# Design review of a nanobody against 50S ribosomal protein L11

Target, 50S ribosomal protein L11 from Nephromyces sp. ex Molgula occidentalis: MLKKIIKKIKIQLPSSKAIPNSFLGSILGPYGINIIKFCQEYNNLTKSFLNLQIPVVAIIYSDKSYELKLKTPTLSSLINNYSEGINKKNLYKENLYKIINLKQKEFPLLSFNKIKNHICKSAQSLGVYCSI

Starting nanobody, numbered sequentially along the chain: QVQLVESGGGLVQAGDSLRLACAASGIPVSSLSVGWFRQAPGKEREYIARIQVYDDTTYYADSVKGRYTISRDNAKNTAYLQMNSLKPEDTANYYCAAIRSYSTATHEEGWDYWGQGTQVTVSS

Predicted complex (target, then binder):
């Protein structure tokens, strides 16, 4: 028990395609984090996702090591990725259920219908129609 | 509240196999990343394995890679650690740990929930 958490940094990064840029440098550089290695680790962890936005918490320890906690992809990126139909404005039942099943794991105490209603409300804000 | 209870420890001979269980309550085990740590007498806790929430990706420390397998059974709300080809140096108190996110944590401070441990003793 020799390590203390000195900072938790919350960022949102594109899945599998984080690049070492000045934005990450300004956020992570003050804590001595190697930005190139950070991007390599994050990209490997998220390699199964394409075109999604992932909320990440970087936990920085007193010995300047860090660890990552990743949340499920953002609803907006999931809805945009799974929308289909004319002008990509429809979220059909099959894809809606994929998003629900993913978010259910993150929110195990919420009912299926509550998660569905939340997703469909978010889709409406993006101009996407939920089917059923 | 989340609780973790380990079981399955005991005394075994070198070369034997043993399966540890980590029973979760208060949350579905499918909503957890579950990890195993061990602590030999006079040593610091050693991270040994994890199974990630969401995609079930597994990770193993080099010291146990190829001999240990982590898994979960959602119907029984339990995670397991299958330990094969056990060696005397595997003798330790084994702890189940969990967090509610996908994580690269290998330090005990990065894990939110802990069991009380189960002893594994491997005799030559």
């Amino acid at each position: 028990m020799l390590k203390k958490i000195i900072k938790k940094i919350k960022i949102q990064l594109p899945s599998s395609k984080a690049i070492p840029n000045s934005f990450l440098g300004s956020i992570l550089g003050p804590y001595g984090i190697n930005i190139i290695k950070f991007c390599q680790e994050y990209n490997n962890l998220t390699k199964s996702f394409l075109n999604l936005q992932i909320p990440v918490v970087a936990i920085i320890y007193s010995d300047k090591s860090y660890e990552l906690k990743l949340k499920t992809p953002t609803l907006s990126s999931l809805i945009n990725n799974y929308s289909e139909g004319i002008n990509k404005k429809n979220l059909y039942k099959e894809n809606l259920y994929k998003i629900i099943n993913l978010k259910q794991k993150e929110f195990p105490l919420l009912s299926f219908n509550k998660i569905k209603n939340h997703i469909c409300k978010s889709a409406q804000s993006l101009g996407v129609y939920c089917s059923i | 509240q989340v609780q973790l209870v380990e079981s399955g420890g005991g005394l075994v001979q070198a070369g034997d196999s043993l399966r540890l269980a980590c029973a979760a309550s208060g949350i579905p085990v499918s909503s957890l990343s579950v990890g195993w740590f061990r602590q030999a007498p006079g040593k610091e806790r050693e991270y040994i394995a994890r199974i990630q929430v969401y995609d079930d990706t597994t990770y193993y420390a080099d010291s146990v890679k190829g001999r240990y397998t982590i898994s979960r059974d959602n119907a029984k709300n339990t995670a397991y650690l299958q330990m094969n080809s056990l060696k005397p140096e595997d003798t330790a108190n084994y702890y189940c740990a969990a967090i509610r996110s996908y994580s690269t944590a290998t330090h005990e401070e990065g894990w939110d929930y802990w069991g009380q441990g189960t002893q594994v003793t491997v005799s030559s």

All structures and binding outcomes described here were computed, not measured.

Design 1. The edit was Thr104Asp, in CDR3. The threonine lay against target Leu45 and hydrogen-bonded to the backbone of target Leu68. Predicted binding improved, and the edit was carried forward. The aspartate kept those contacts and also packed against target Glu67 and Leu68, while binder Tyr54 reached target Leu102 and binder Asp55 hydrogen-bonded to target Ser48. A short polar side chain may have seated the loop better without disturbing its backbone pairing.

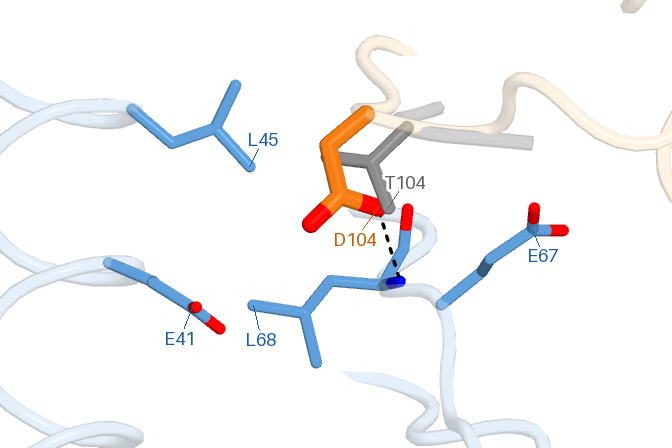
Thr104Asp near target Glu41, Leu45, Glu67 and Leu68, with the old side chain gray, the new one orange and target residues blue. Each close-up shows one of several predicted models, with close polar atoms joined by dashes; the discussion ignores those that don't recur across predictions.

Design 2. Ala105Thr changed a CDR3 alanine that rested on target Glu67. The prediction was a large setback against the best design so far, and the edit was dropped. No reliable complex emerged. A branched side chain may have been too bulky where the loop ran close to the target's strand.

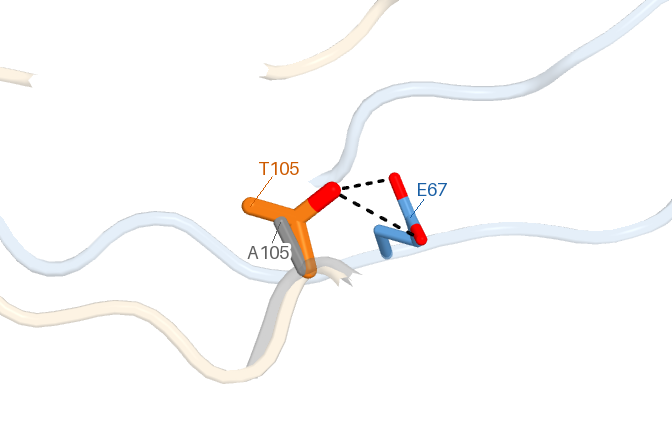
Ala105Thr beside target Glu67.

Design 3. Tyr54Ile replaced a CDR2 tyrosine that contacted target Thr72, Leu102 and Lys105. Predicted binding went down sharply, so the tyrosine stayed. The variant could not be placed on the target with confidence. Isoleucine, shorter and lacking both ring and hydroxyl, probably could not span the same residues.

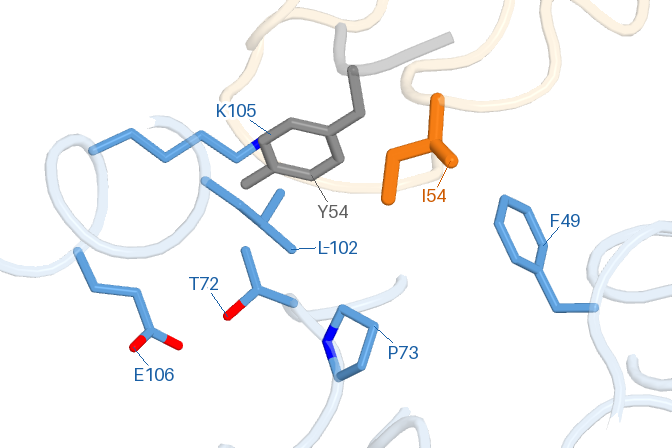
Tyr54Ile among target Phe49, Thr72, Leu102 and Lys105.

Design 4. Ile27Tyr in CDR1 came together with Gly110Leu in CDR3. The isoleucine touched target Pro108, and the glycine's backbone hydrogen-bonded to target Lys69. The pair was flagged as probably far looser than the best design so far and was discarded. Its binding arrangement was uncertain. Replacing glycine can restrict a loop's shape, but neither edit was tried alone, so the cause remained open.

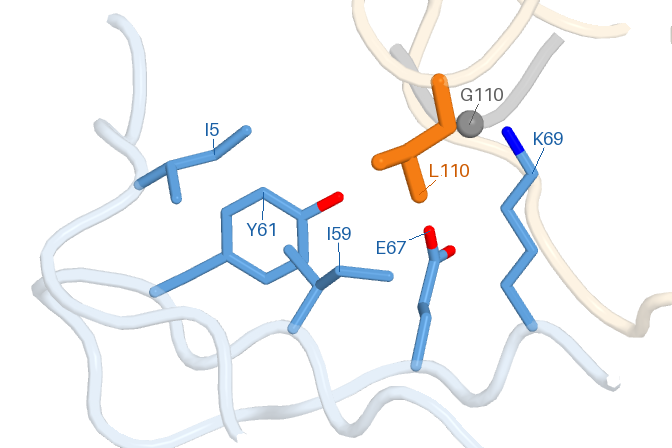
Gly110Leu near target Ile5, Tyr61, Glu67 and Lys69.

Design 5. Asp104Arg replaced the CDR3 aspartate that sat against target Leu45, Glu67 and Leu68 and bonded to the Leu68 backbone. The modelled grip on the target loosened greatly, and the aspartate was retained. No dependable pose was found. In this version of the binder, the long, positive side chain may have unsettled the loop's fit.

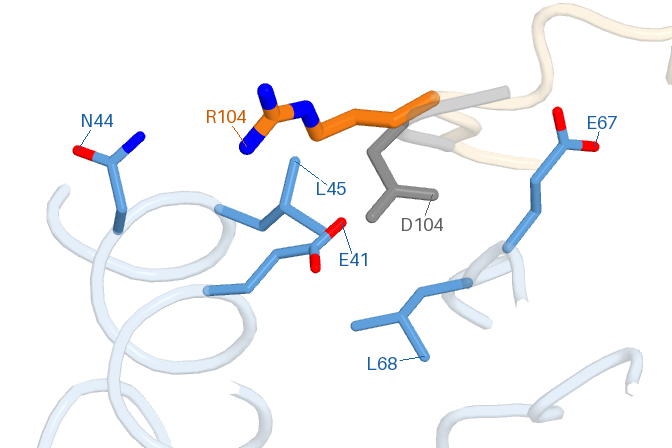
Asp104Arg near target Asn44, Leu45, Glu67 and Leu68.

Design 6. Tyr102Phe and Asp104Tyr were made together in CDR3. The tyrosine covered target Leu45, Phe49 and Leu70 and paired with the Leu70 backbone, while the aspartate lay by target Leu45 and Glu67 and paired with Leu68. With these edits, the binder was expected to bind much less tightly, and neither was kept. The complex was too uncertain to interpret. A ring at 104 may have crowded the paired backbones, though its effect could not be separated from the lost hydroxyl at 102.

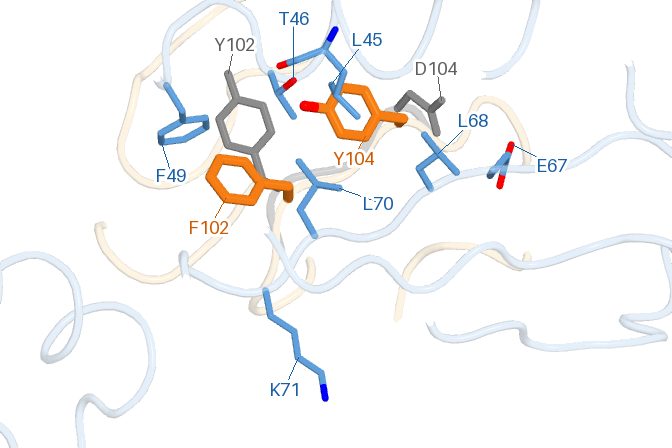
Tyr102Phe and Asp104Tyr laid onto the earlier design's pose, near target Leu45, Phe49, Leu68 and Leu70.

Design 7. Ser101Glu and His107Arg were combined in CDR3. The serine only grazed target Lys69 and Leu70, and the histidine contacted target Lys3 and Glu67. Binding was predicted to improve, making this the best design so far. The glutamate formed salt bridges with target Lys69 and Lys71. The arginine kept the backbone hydrogen bond to target Glu67, lay against Tyr61, formed a salt bridge with Asp63 and hydrogen-bonded to Ser65. Complementary charges probably outweighed its closeness to the target's positive Lys3, but neither edit could be credited alone.

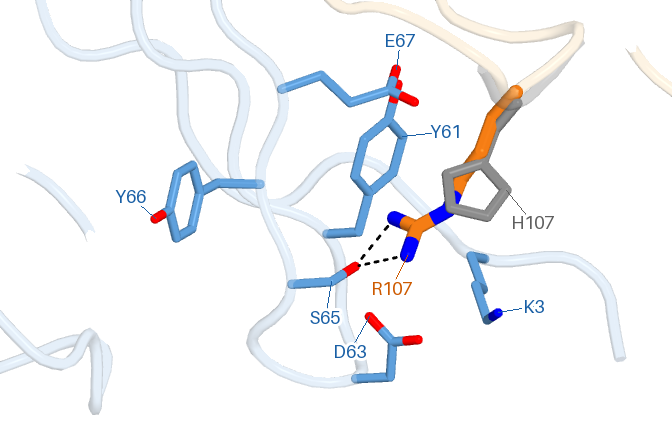
His107Arg among target Lys3, Tyr61, Asp63, Ser65 and Glu67.

Design 8. Asp55Arg changed the CDR2 aspartate that hydrogen-bonded to target Ser48. The computed result was a severe setback, and the edit was left behind. No convincing bound structure resulted. Arginine's side chain donates hydrogen bonds where aspartate's accepts them, and its length and charge may also have suited this lysine-rich target poorly.

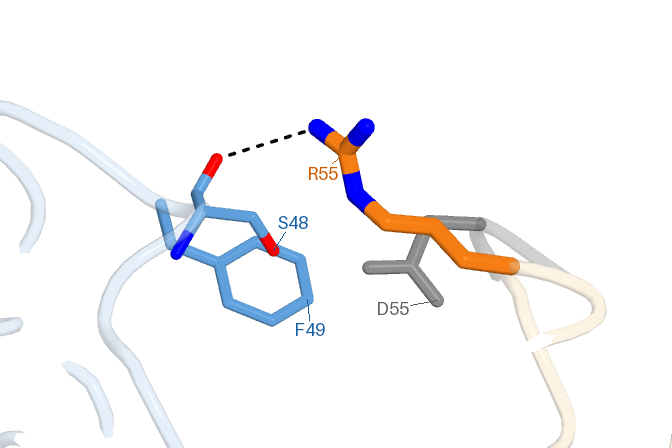
Asp55Arg beside target Ser48 and Phe49.

Design 9. Val53Ile lengthened a CDR2 valine that had no consistent contact with the target. Predicted binding went up, and this became the best design so far. The isoleucine packed against target Lys105, although neighboring binder Tyr54 lost its packing against target Thr72. One extra carbon seemed enough to reach the nonpolar stretch of the lysine's side chain.

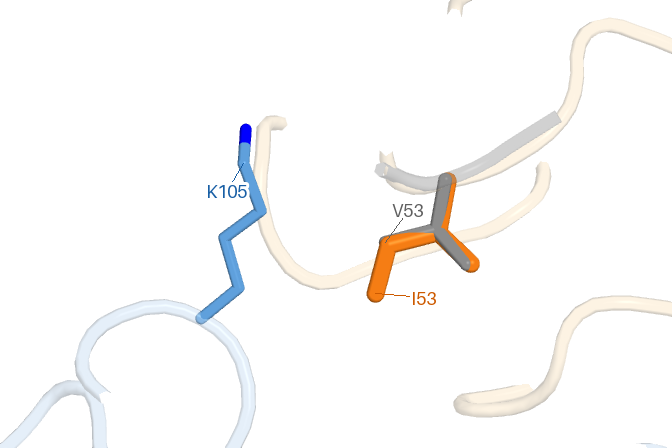
Val53Ile beside target Lys105.

Design 10. Ile27Trp in CDR1 was paired with Asp104Arg in CDR3. The isoleucine brushed target Pro108, and the aspartate contacted target Leu45 and bonded to the Leu68 backbone. The pair was predicted to be indistinguishable from the best design so far and was not adopted. The tryptophan lay on target Pro108 and Leu109. The arginine stayed against target Leu45 and hydrogen-bonded to Asn44, but lost the Leu68 bonds. The contrast with design 5 suggested that the tryptophan, or the edits kept since then, compensated for the arginine.

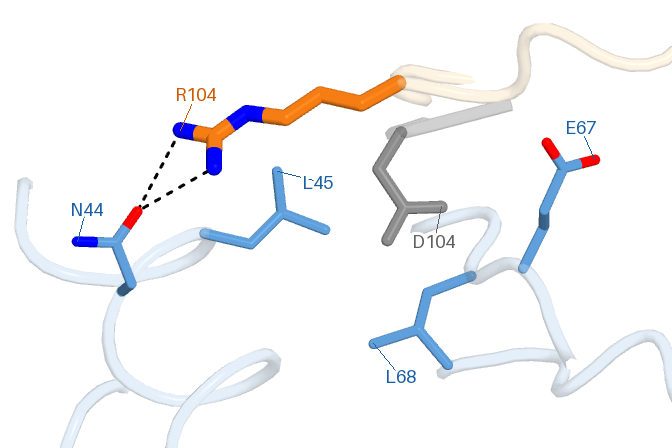
Asp104Arg near target Asn44, Leu45, Glu67 and Leu68.

Design 11. Ile99Leu altered a CDR3 residue that leaned on target Lys69. The predicted grip neither tightened nor loosened, and isoleucine remained. Leucine made the same contact, suggesting that either branching pattern could cover the lysine's carbon chain.

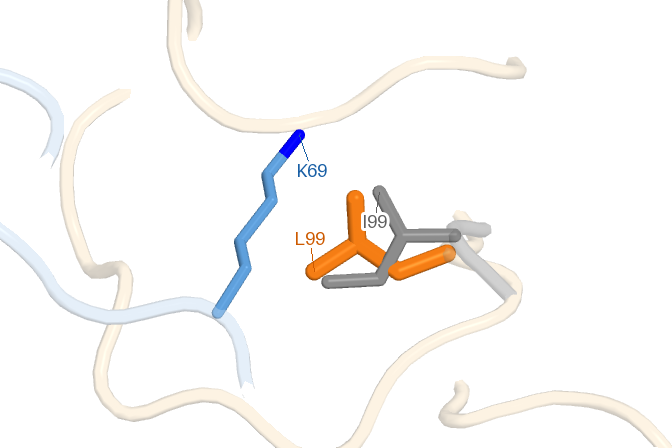
Ile99Leu beside target Lys69.

Design 12. Glu108Arg reversed the charge of a CDR3 residue with no lasting target contact. The binder was expected to bind about as tightly as before, and the edit was not kept. The arginine found no steady partner either, which probably explained why charge mattered so little here.

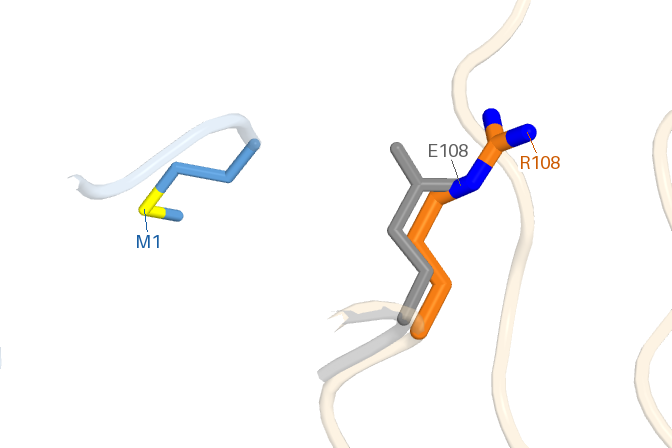
Glu108Arg shown with target Met1.

Design 13. Tyr102Met replaced the CDR3 tyrosine lying across target Leu45, Phe49 and Leu70. Modelled binding was preserved, and the best design so far stood. Methionine kept the Phe49 and Leu70 contacts and the backbone pairing with Leu70. It lost Leu45, while binder Tyr54 gained contact with target Phe49. This hydrophobic patch apparently did not require a ring at 102.

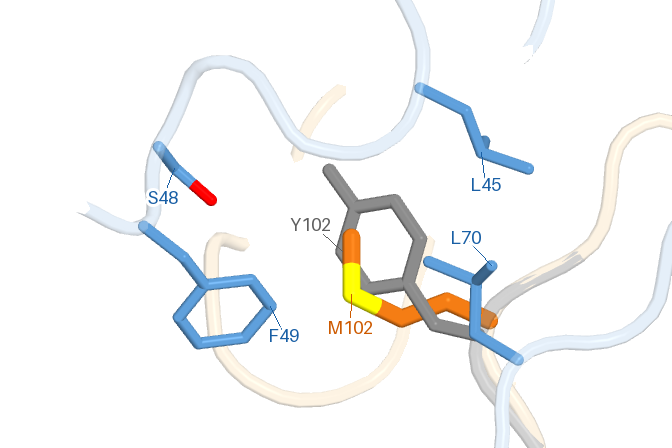
Tyr102Met among target Leu45, Ser48, Phe49 and Leu70.

Design 14. Tyr54Leu in CDR2 was combined with Ile99Leu in CDR3. The tyrosine hydrogen-bonded to target Thr72 and lay against Leu102 and Lys105, and the isoleucine touched target Lys69. The prediction was a setback, and both edits were dropped. Leu99 kept its contact. Leu54 met target Phe49 and made a backbone hydrogen bond to Lys105, but lost the tyrosine's contacts. Since Ile99Leu alone had been neutral, losing the ring and hydroxyl was the likely cause, in line with design 3.

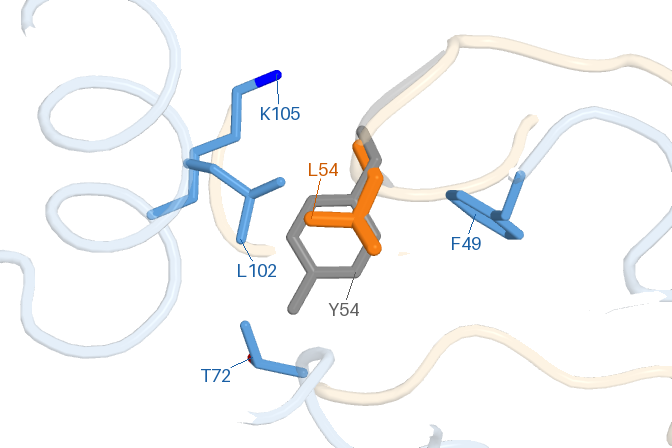
Tyr54Leu among target Phe49, Thr72, Leu102 and Lys105.

Design 15. Ser30Asn changed a CDR1 serine that just skimmed target Lys105. Predicted binding stayed put, and the serine was retained. Asparagine's contact was equally faint, so swapping small polar groups at this edge seemed to matter little.

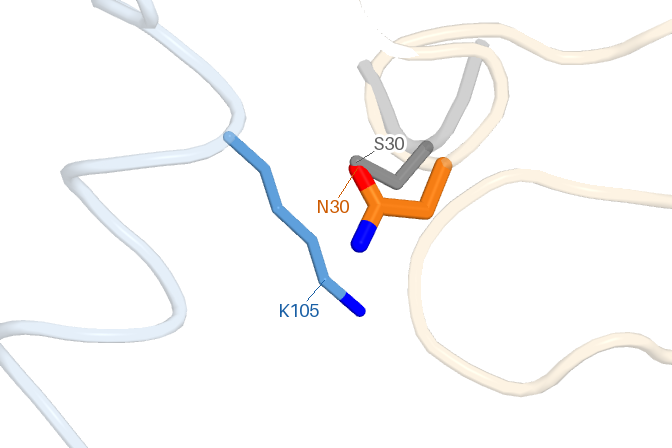
Ser30Asn beside target Lys105.

Design 16. Glu109Ala shortened a CDR3 glutamate in marginal contact with target Lys3, Ile5 and Tyr61. The variant was flagged as probably no different in binding from the best design so far and was not taken forward. The alanine settled against target Ile5, and binder Glu44 and Glu108 touched target Met1 and Leu2, respectively. These peripheral contacts apparently added little.

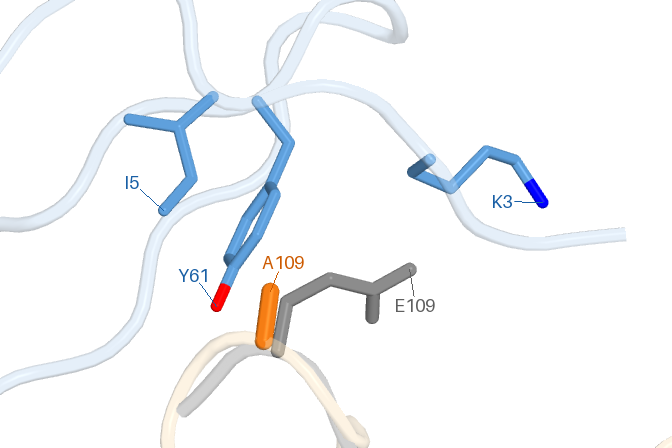
Glu109Ala near target Lys3, Ile5 and Tyr61.

The best design overall was design 9, carrying Val53Ile, Ser101Glu, Thr104Asp and His107Arg. It had a confidently modelled interface and was predicted to bind far better than the starting nanobody.

Final sequence: QVQLVESGGGLVQAGDSLRLACAASGIPVSSLSVGWFRQAPGKEREYIARIQIYDDTTYYADSVKGRYTISRDNAKNTAYLQMNSLKPEDTANYYCAAIREYSDATREEGWDYWGQGTQVTVSS

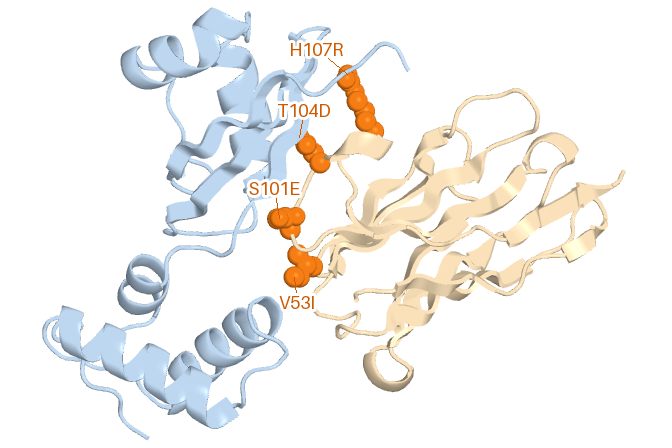
The final complex, with the target pale blue, the binder pale orange and the side chains that differ from the start as orange spheres.

The predictions favored a CDR3 running along the target's strand from Glu67 to Leu70, held by backbone hydrogen bonds from binder positions 102, 104, 106 and 107. Position 102 suited a sizeable hydrophobic side chain, tyrosine or methionine, over target Phe49 and Leu70. Aspartate did best at 104, and alanine was preferred to threonine at 105. Glu101 and Arg107 were favored as a pair. In the final model, Arg107 kept its salt bridge to target Asp63, whereas Glu101 only packed against target Lys69 and Leu70, and binder Asp112 supplied the salt bridge to Lys69.

In CDR2, the predictions favored isoleucine at 53 against target Lys105, tyrosine at 54 spanning target Thr72, Leu102 and Lys105, and aspartate at 55 bonding to target Ser48. Binder positions 30, 99, 108 and 109 tolerated the substitutions tried, without gain. The predictions argued against isoleucine or leucine at 54, arginine at 55, and the pairs Tyr27 with Leu110 and Phe102 with Tyr104. Arginine at 104 was a risk, tolerated only alongside Trp27 in a later version of the binder.